A tryptophan on a strand of the target gives this site its most distinctive feature: a broad aromatic surface, with polar and charged residues close by. The target is a PAS domain-containing protein from Rhodospirillales, and the binder is a small helical protein of 84 residues. Every structure here, and every effect on binding, comes from a prediction model's scoring of the interface; nothing was measured.

Target sequence: MPKPAASLNLNELNSPRIHRLHGYWQHQRDKRGGQLPRRGDIAPDQIRDLLPNIMIVDVERDPMRFRYRLVGTRVVEYNGVEFTGRYLGEIGWPEEQDLIDSYAFVANSRQPFFGLLAWELVTGAVGRCEFARLPLSEDGEAVTQILAMEDYDFPQLDATPSGVGTTR

Starting binder, the first parent sequence: MSEDEELTEEIRENLRKYDQPLHIFFRQKGISYEQLGEVGLIMLKILDEKIKKGEITIPEDDEELLELLKKAALEAIEEFRKQQ

Computed backbone of the complex, before any changes:
């Protein structure tokens, strides 16, 4: 079972989609004087091209549980199962406890979580998923939802050396 | 490198473009990320044996090839589960 990667800094990630989502989330946070954005602050038409990779997760408390409210079409496709409306821990993946722990970290710390998963593909190539989990709060205190993204289709550092930029 | 290793590596190189569709298919069948490498190796050995025996011919059409690969993937899953 792959363990969740240790939390990474945003600048260690290569996904342009994650960088753009975080920038959008941070901008909404800035407009609220530094308070966590509300669900209503997330305007789908401003991030429409990111929606296939996005999830919205409800945070329930007492007991703490995480329920998928929205799962983007690329996430469904890549994972092979539709899980909108289902709880983490009830989908049947071996890695679900690591996911639960990561979402709990975001809900409890009110901090973003970024990471990278890597695994061996069928042909021996390395598959990679970069991810972000960004807290949302209706009252600025309790995390009520988590805005999440998984990206599977991003350039590697080796794929965009300075030479690529100079040969355009 | 034996002839078997060379043929297996040639098959692997030719299948690189199907890594994502096969990943998705294996995930649909409940194969975890950490199991993909092992099940994938079993699948490649199955393909290699069938090609050597003349039991399959690689189709030129990408959709037909992917379906052939999915059939081999199902056999690999079955074999993998017997080894567990």
């Amino acid at each position: 079972m792959p363990k969740p990667a240790a939390s990474l800094n945003l600048n260690e990630l290569n996904s342009p989609r994650i960088h753009r989502l975080h920038g959008y989330w941070q901008h909404q946070r800035d407009k609220r004087g530094g308070q966590l954005p509300r669900r209503g602050d997330i305007a789908p038409d401003q991030i429409r091209d990111l929606l296939p990779n996005i999830m919205i997760v409800d945070v329930e408390r007492d007991p703490m549980r995480f329920r998928y409210r929205l799962v983007g079409t690329r996430v469904v496709e890549y994972n092979g199962v539709e899980f909108t409306g289902r709880y983490l821990g009830e989908i049947g993946w071996p890695e679900e406890q690591d996911l639960i722990d990561s979402y709990a970290f975001v809900a409890n710390s009110r901090q973003p979580f970024f990471g990278l998963l890597a695994w061996e593909l069928v042909t021996g190539a390395v598959g990679r998923c970069e991810f972000a989990r960004l807290p949302l709060s209706e009252d600025g205190e309790a995390v009520t939802q988590i805005l999440a993204m998984e990206d599977y289709d991003f350039p590697q550092l080796d794929a965009t050396p300075s030479g690529v930029g100079t040969t355009r | 490198m034996s002839e078997d290793e060379e043929l297996t590596e040639e098959i692997r190189e030719n299948l690189r473009k199907y890594d994502q569709p096969l990943h998705i298919f294996f995930r649909q069948k409940g194969i975890s990320y950490e199991q993909l490498g092992e099940v994938g190796l079993i699948m490649l050995k199955i393909l290699d044996e069938k090609i050597k025996k003349g039991e399959i011919t690689i189709p030129e059409d990408d959709e037909e090839l992917l379906e052939l690969l999915k059939k081999a993937a199902l056999e690999a899953i079955e074999e993998f589960r017997k080894q567990q």

The tryptophan is W119. Nearby lie the target's helix residues R74, E77 and Y78, its loop residues G80 and W93, and the strand residues L121 and V122, which lead to T123. The binder meets them with helix 1 and helix 2. Each mutant is compared with the parent sequence, and replaces it only if it ranks higher.

## I to K at position 24

I'm planning to introduce I to K at position 24, in helix 1. What happens to binding?

Prediction: Binding stays put, and the parent sequence is kept. I24 rests on the target's E77 and Y78, while K24 lies against G80 instead. Binder residue R27 gains contacts with W93, but R16 and D19 lose hydrogen bonds at T123. These gains and losses plausibly offset each other.

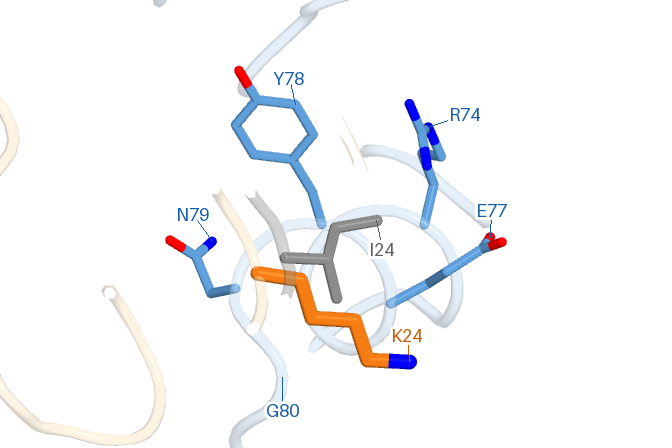
I to K at position 24, with the target's R74, E77, Y78, N79 and G80; old side chain gray, new one orange, target blue. Dashes in these pictures mark polar contacts in a single prediction; the text goes by what most predictions agree on, which may be fewer bonds.

## G to W at position 40

If we introduced G to W at position 40, in helix 2, should we expect the binder to improve?

Prediction: No, expect a large decline; the parent sequence stays. G40 only grazes the target's V122, and the mutant has no reliably modelled placement. The likely reason is size: tryptophan is the bulkiest side chain, put where there was almost none.

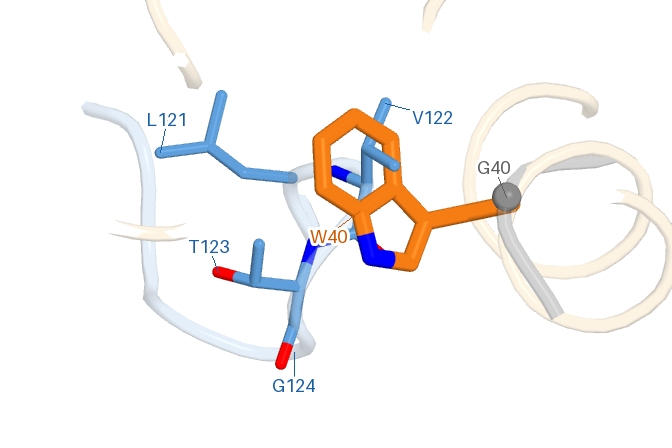
G to W at position 40, laid onto the parent's pose, with the target's L121, V122, T123 and G124.

## Y to S at position 33

Real talk: is Y to S at position 33, in helix 2, bad news for binding?

Prediction: No, it's neutral news, and the parent sequence stays. Y33 lies against the target's P2 and W119 and hydrogen-bonds to N79. S33 keeps only W119. Binder residue H23 still bonds to Y78, though to its side chain rather than its backbone. Serine is far smaller, yet the contact with W119 survives, which may be why little changes.

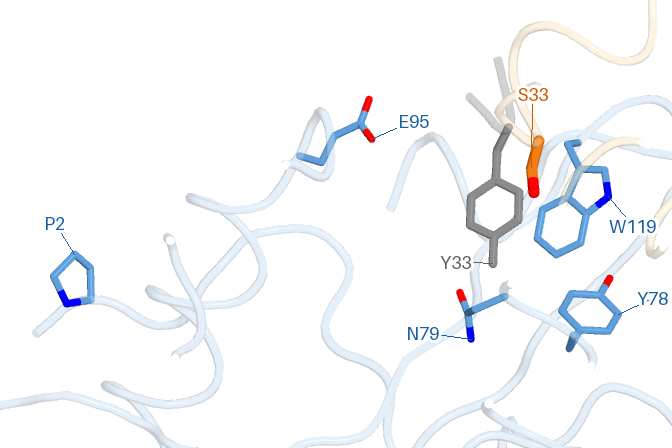
Y to S at position 33, with the target's P2, Y78, N79, E95 and W119.

## Y to H at position 33

I'm planning to introduce Y to H at position 33. What happens to binding?

Prediction: Binding again stays put, with no change of parent. H33 keeps the contact with the target's W119 and loses those with P2 and N79, just as serine does. Histidine is also aromatic, so it can plausibly still suit the tryptophan. In this parent, the N79 hydrogen bond appears dispensable.

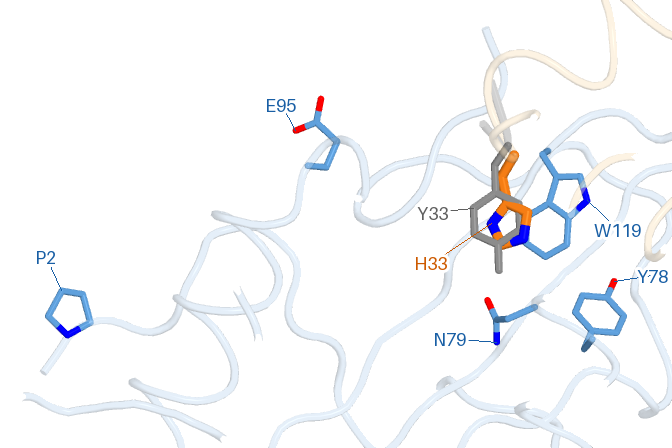
Y to H at position 33, with the target's P2, Y78, N79, E95 and W119.

## H to P at position 23, with E to K at position 34

If we introduced H to P at position 23 and E to K at position 34 together, should we expect the binder to improve?

Prediction: No, expect a large decline, so the parent sequence stays. H23, in helix 1, hydrogen-bonds to the backbone of the target's Y78 and touches W119; E34, in helix 2, has no steady partner. The mutant's interface can't be modelled with confidence. Proline fits poorly inside a helix, which makes it the likelier culprit, but the pair doesn't separate the two mutations.

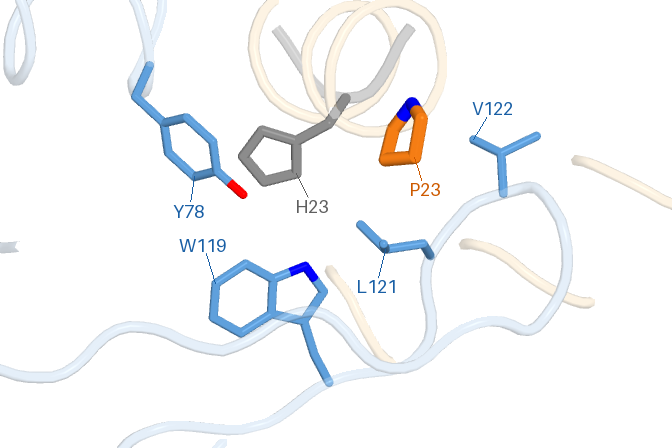
H to P at position 23, laid onto the parent's pose, with the target's Y78, W119, L121 and V122.

## Q to E at position 20

Is Q to E at position 20, in helix 1, bad news for binding?

Prediction: No, good news: binding rises plainly, and this mutant becomes the parent sequence. Q20 hydrogen-bonds to the target's R74 and D153 and rests on Y78. E20 keeps Y78 and forms a salt bridge with R74, although its negative charge also sits near E77 and D153. The attraction to R74 probably outweighs that repulsion.

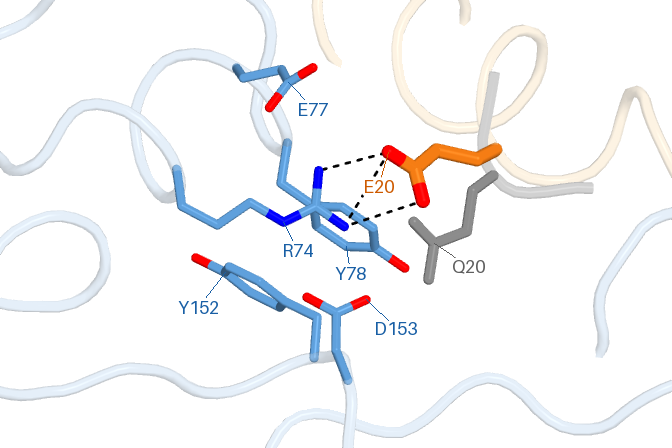
Q to E at position 20, with the target's R74, E77, Y78, Y152 and D153.

## E to T at position 34

I'm planning to introduce E to T at position 34. What happens to binding?

Prediction: Binding stays put, and the parent sequence is unchanged. E34 brushes the target's T166 and T167, and T34 has no lasting contact. Nearby, binder residue M43 gains V122 as L44 loses it. Position 34 seems too marginal here for the lost charge to matter.

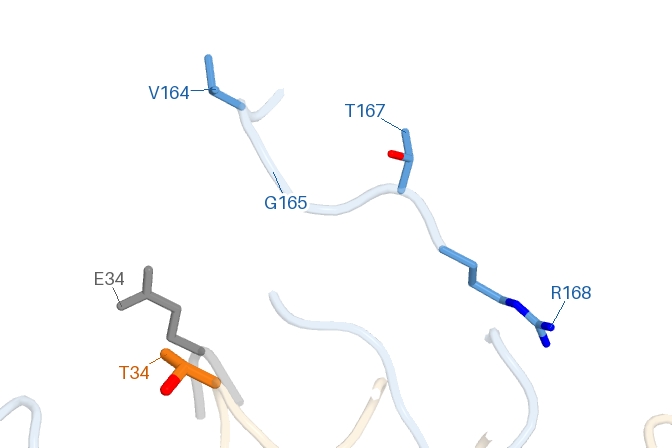
E to T at position 34, with the target's V164, G165, T167 and R168.

## L to V at position 22, with I to V at position 24

If we introduced L to V at position 22 and I to V at position 24, both in helix 1, should we expect the binder to improve?

Prediction: No, expect a large decline; the parent sequence stays. L22 sits on the target's V122, and I24 on E77 and Y78. The mutant yields no trustworthy placement for either valine. Both are slightly smaller but still greasy, so the contacts don't really explain so large a drop, nor show which mutation matters.

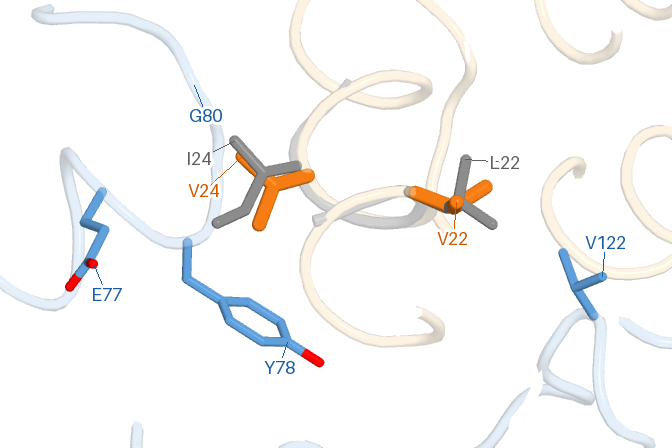
L to V at position 22 and I to V at position 24, laid onto the parent's pose, with the target's E77, Y78, G80 and V122.

## R to F at position 27

Is R to F at position 27, in helix 1, bad news for binding?

Prediction: Yes, binding suffers badly, and the parent sequence stays. R27 forms a salt bridge with the target's E95, hydrogen-bonds to N79 and lies against W93. F27 has no dependable modelled position. Phenylalanine is aromatic but uncharged, so it can't replace the ionic partner for E95, a likely part of the loss.

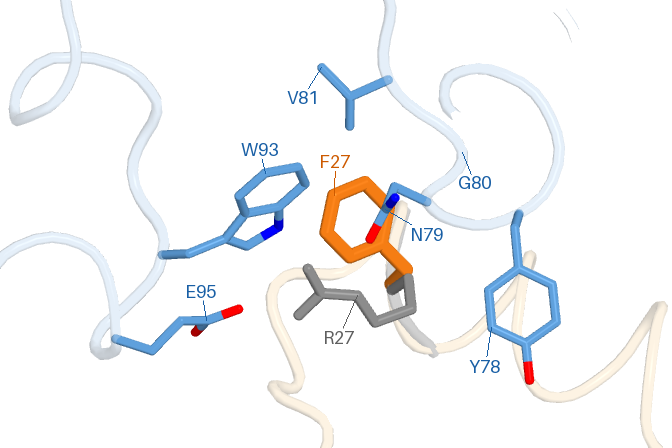
R to F at position 27, laid onto the parent's pose, with the target's Y78, N79, G80, V81, W93 and E95.

## E to N at position 20, with E to L at position 34

I'm planning to introduce E to N at position 20 and E to L at position 34. What happens to binding?

Prediction: Binding decreases sharply, so the parent sequence stays. E20 holds the salt bridge with the target's R74, while E34 merely skims T166 and T167. The mutant's pose is unreliable. Asparagine can't supply the charge R74 prefers, but neutral Q20 was workable earlier, so that loss alone doesn't account for the collapse. The pair leaves the blame open.

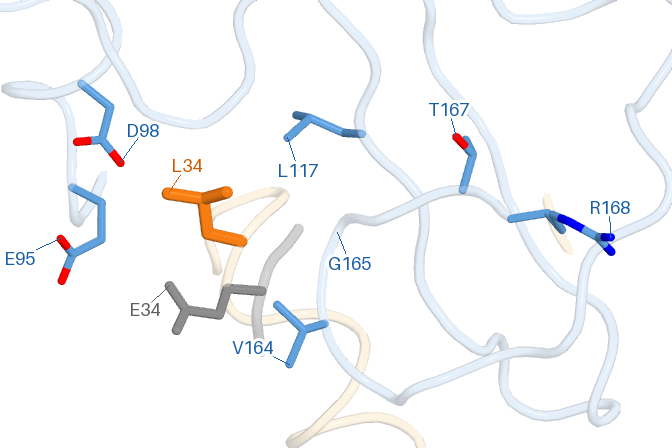
E to L at position 34, with the target's E95, D98, L117, V164, G165, T167 and R168.

## G to S at position 40

If we introduced G to S at position 40, should we expect the binder to improve?

Prediction: No, expect no meaningful change; the parent sequence stays. G40 grazes the target's V122, and S40 rests on it more firmly. Serine is small enough to be accommodated, unlike tryptophan, but the polar side chain probably gains little from greasy V122.

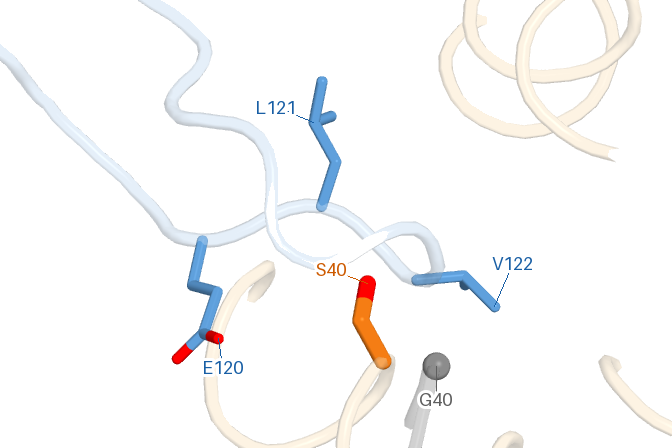
G to S at position 40, with the target's E120, L121 and V122.

## Q to L at position 28

Is Q to L at position 28, in helix 1, bad news for binding?

Prediction: Yes, binding suffers heavily, and the parent sequence is retained. Q28 lies against the target's G80, and the mutant has no settled pose. Leucine is similar in size but can't hydrogen-bond, so polarity may matter here. Still, one contact with a glycine doesn't explain so large an effect.

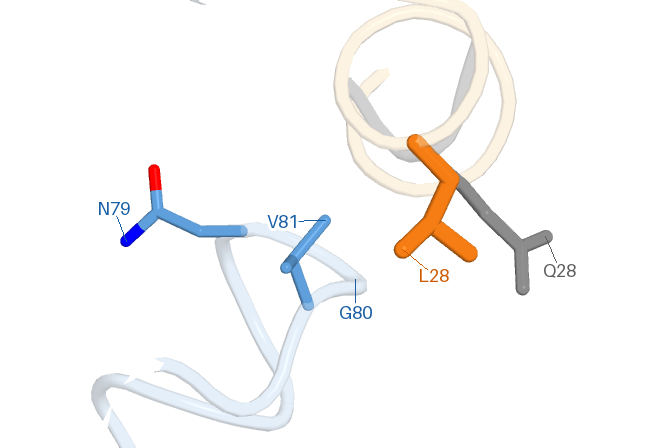
Q to L at position 28, laid onto the parent's pose, with the target's N79, G80 and V81.

## D to Q at position 19

I'm planning to introduce D to Q at position 19, in helix 1. What happens to binding?

Prediction: Binding increases by a large margin, and this mutant becomes the parent sequence. D19 touches the target's L121 and T123 and hydrogen-bonds to T123; Q19 keeps only L121. Elsewhere, binder residues R12 and Q28 gain hydrogen bonds to the backbones of V122 and G80, while H23 loses W119. A neutral side chain may suit this uncharged stretch better, but the contacts alone don't settle it.

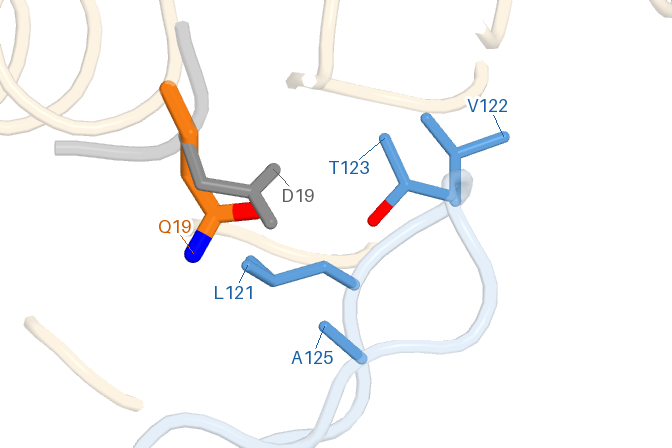
D to Q at position 19, with the target's L121, V122, T123 and A125.

## E to W at position 20, with H to L at position 23

If we introduced E to W at position 20 and H to L at position 23, should we expect the binder to improve?

Prediction: No, expect a large decline; the parent sequence stays. E20 pairs with the target's R74, and H23 hydrogen-bonds to the backbone of Y78. Neither new side chain is placed with confidence. Both polar partners are replaced by greasy ones, a plausible cause, though the mutations can't be judged separately.

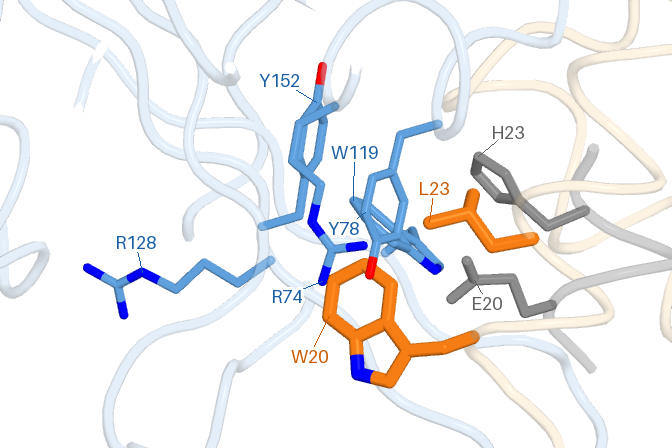
E to W at position 20 and H to L at position 23, with the target's R74, Y78, W119, R128 and Y152.

## R to K at position 12, with L to R at position 41

Are R to K at position 12, in helix 1, and L to R at position 41, in helix 2, bad news for binding?

Prediction: No, good news: binding rises plainly, and the double mutant becomes the parent sequence. R12 hydrogen-bonds to the backbone of the target's V122, whereas K12 rests on T123. R41 stays against V122, as L41 does. The contacts don't explain the gain, and the mutations share the credit.

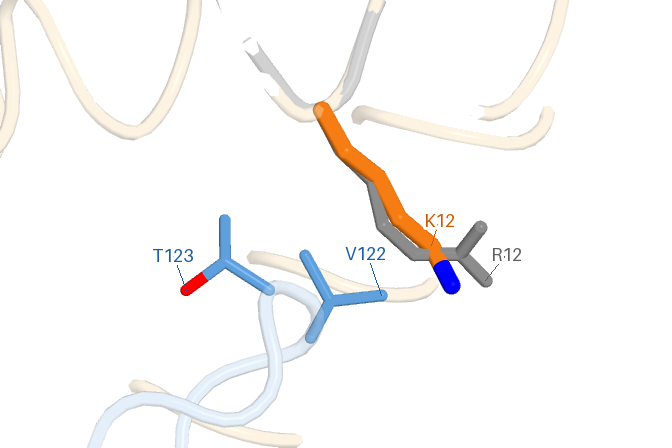
R to K at position 12, with the target's V122 and T123.

## Y to L at position 33

I'm planning to introduce Y to L at position 33. What happens to binding?

Prediction: Binding decreases plainly, and the parent sequence stays. Y33 now touches the target's Y78, L117 and W119 and hydrogen-bonds to N79; L33 keeps only W119. The whole pose shifts, and binder residues E20 and I24 lose Y78. Serine and histidine also gave up N79 without harm, so that bond alone isn't the answer. Leucine, neither polar nor aromatic, may simply suit this mixed spot least.

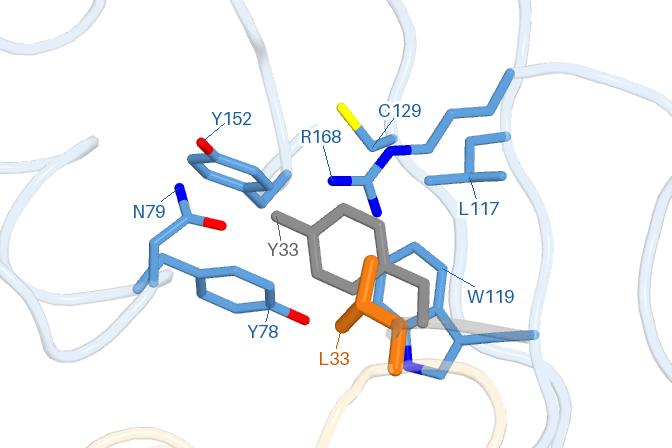
Y to L at position 33, with the target's Y78, N79, L117, W119, C129, Y152 and R168.

## The best design

The overall best is the parent sequence left standing, with Q to E at position 20, D to Q at 19, R to K at 12 and L to R at 41. Its predicted gain over the starting binder is large.

Final binder sequence: MSEDEELTEEIKENLRKYQEPLHIFFRQKGISYEQLGEVGRIMLKILDEKIKKGEITIPEDDEELLELLKKAALEAIEEFRKQQ

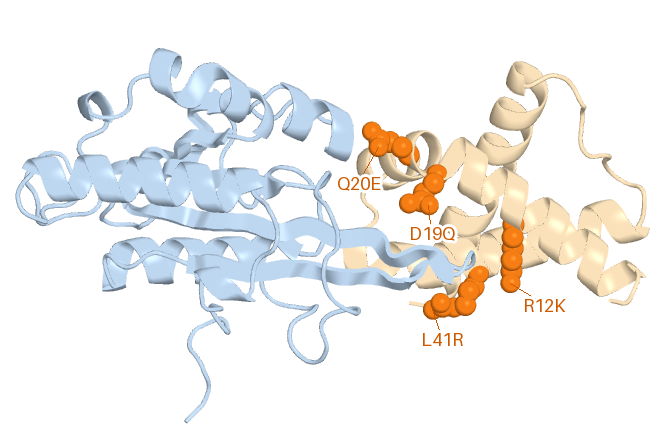
The whole final complex, target pale blue and binder pale orange, with side chains that differ from the start as orange spheres.

## What this target wants from a binder

The predictions favor a polar, charge-matched helix 1. Position 20 wants an acid facing the target's R74. Position 27 wants arginine, which meets E95, N79 and W93; phenylalanine fails there. Position 28 favors glutamine over leucine beside G80, and position 19 favors neutral glutamine over aspartate near L121. R16, never varied, hydrogen-bonds to the backbone of T123.

In helix 2, tyrosine at 33 is the safest choice beside W119: serine and histidine were tolerated in the first parent, but leucine hurt in a later one. Position 40 should stay small, since serine is accepted and tryptophan is not. Position 34 tolerates threonine.

Some lessons stay tentative. Lysine at 12 and arginine at 41 help as a pair. Proline or leucine at 23, and valines at 22 and 24, appeared only in failing pairs, so avoiding them is cautious advice rather than a proven rule.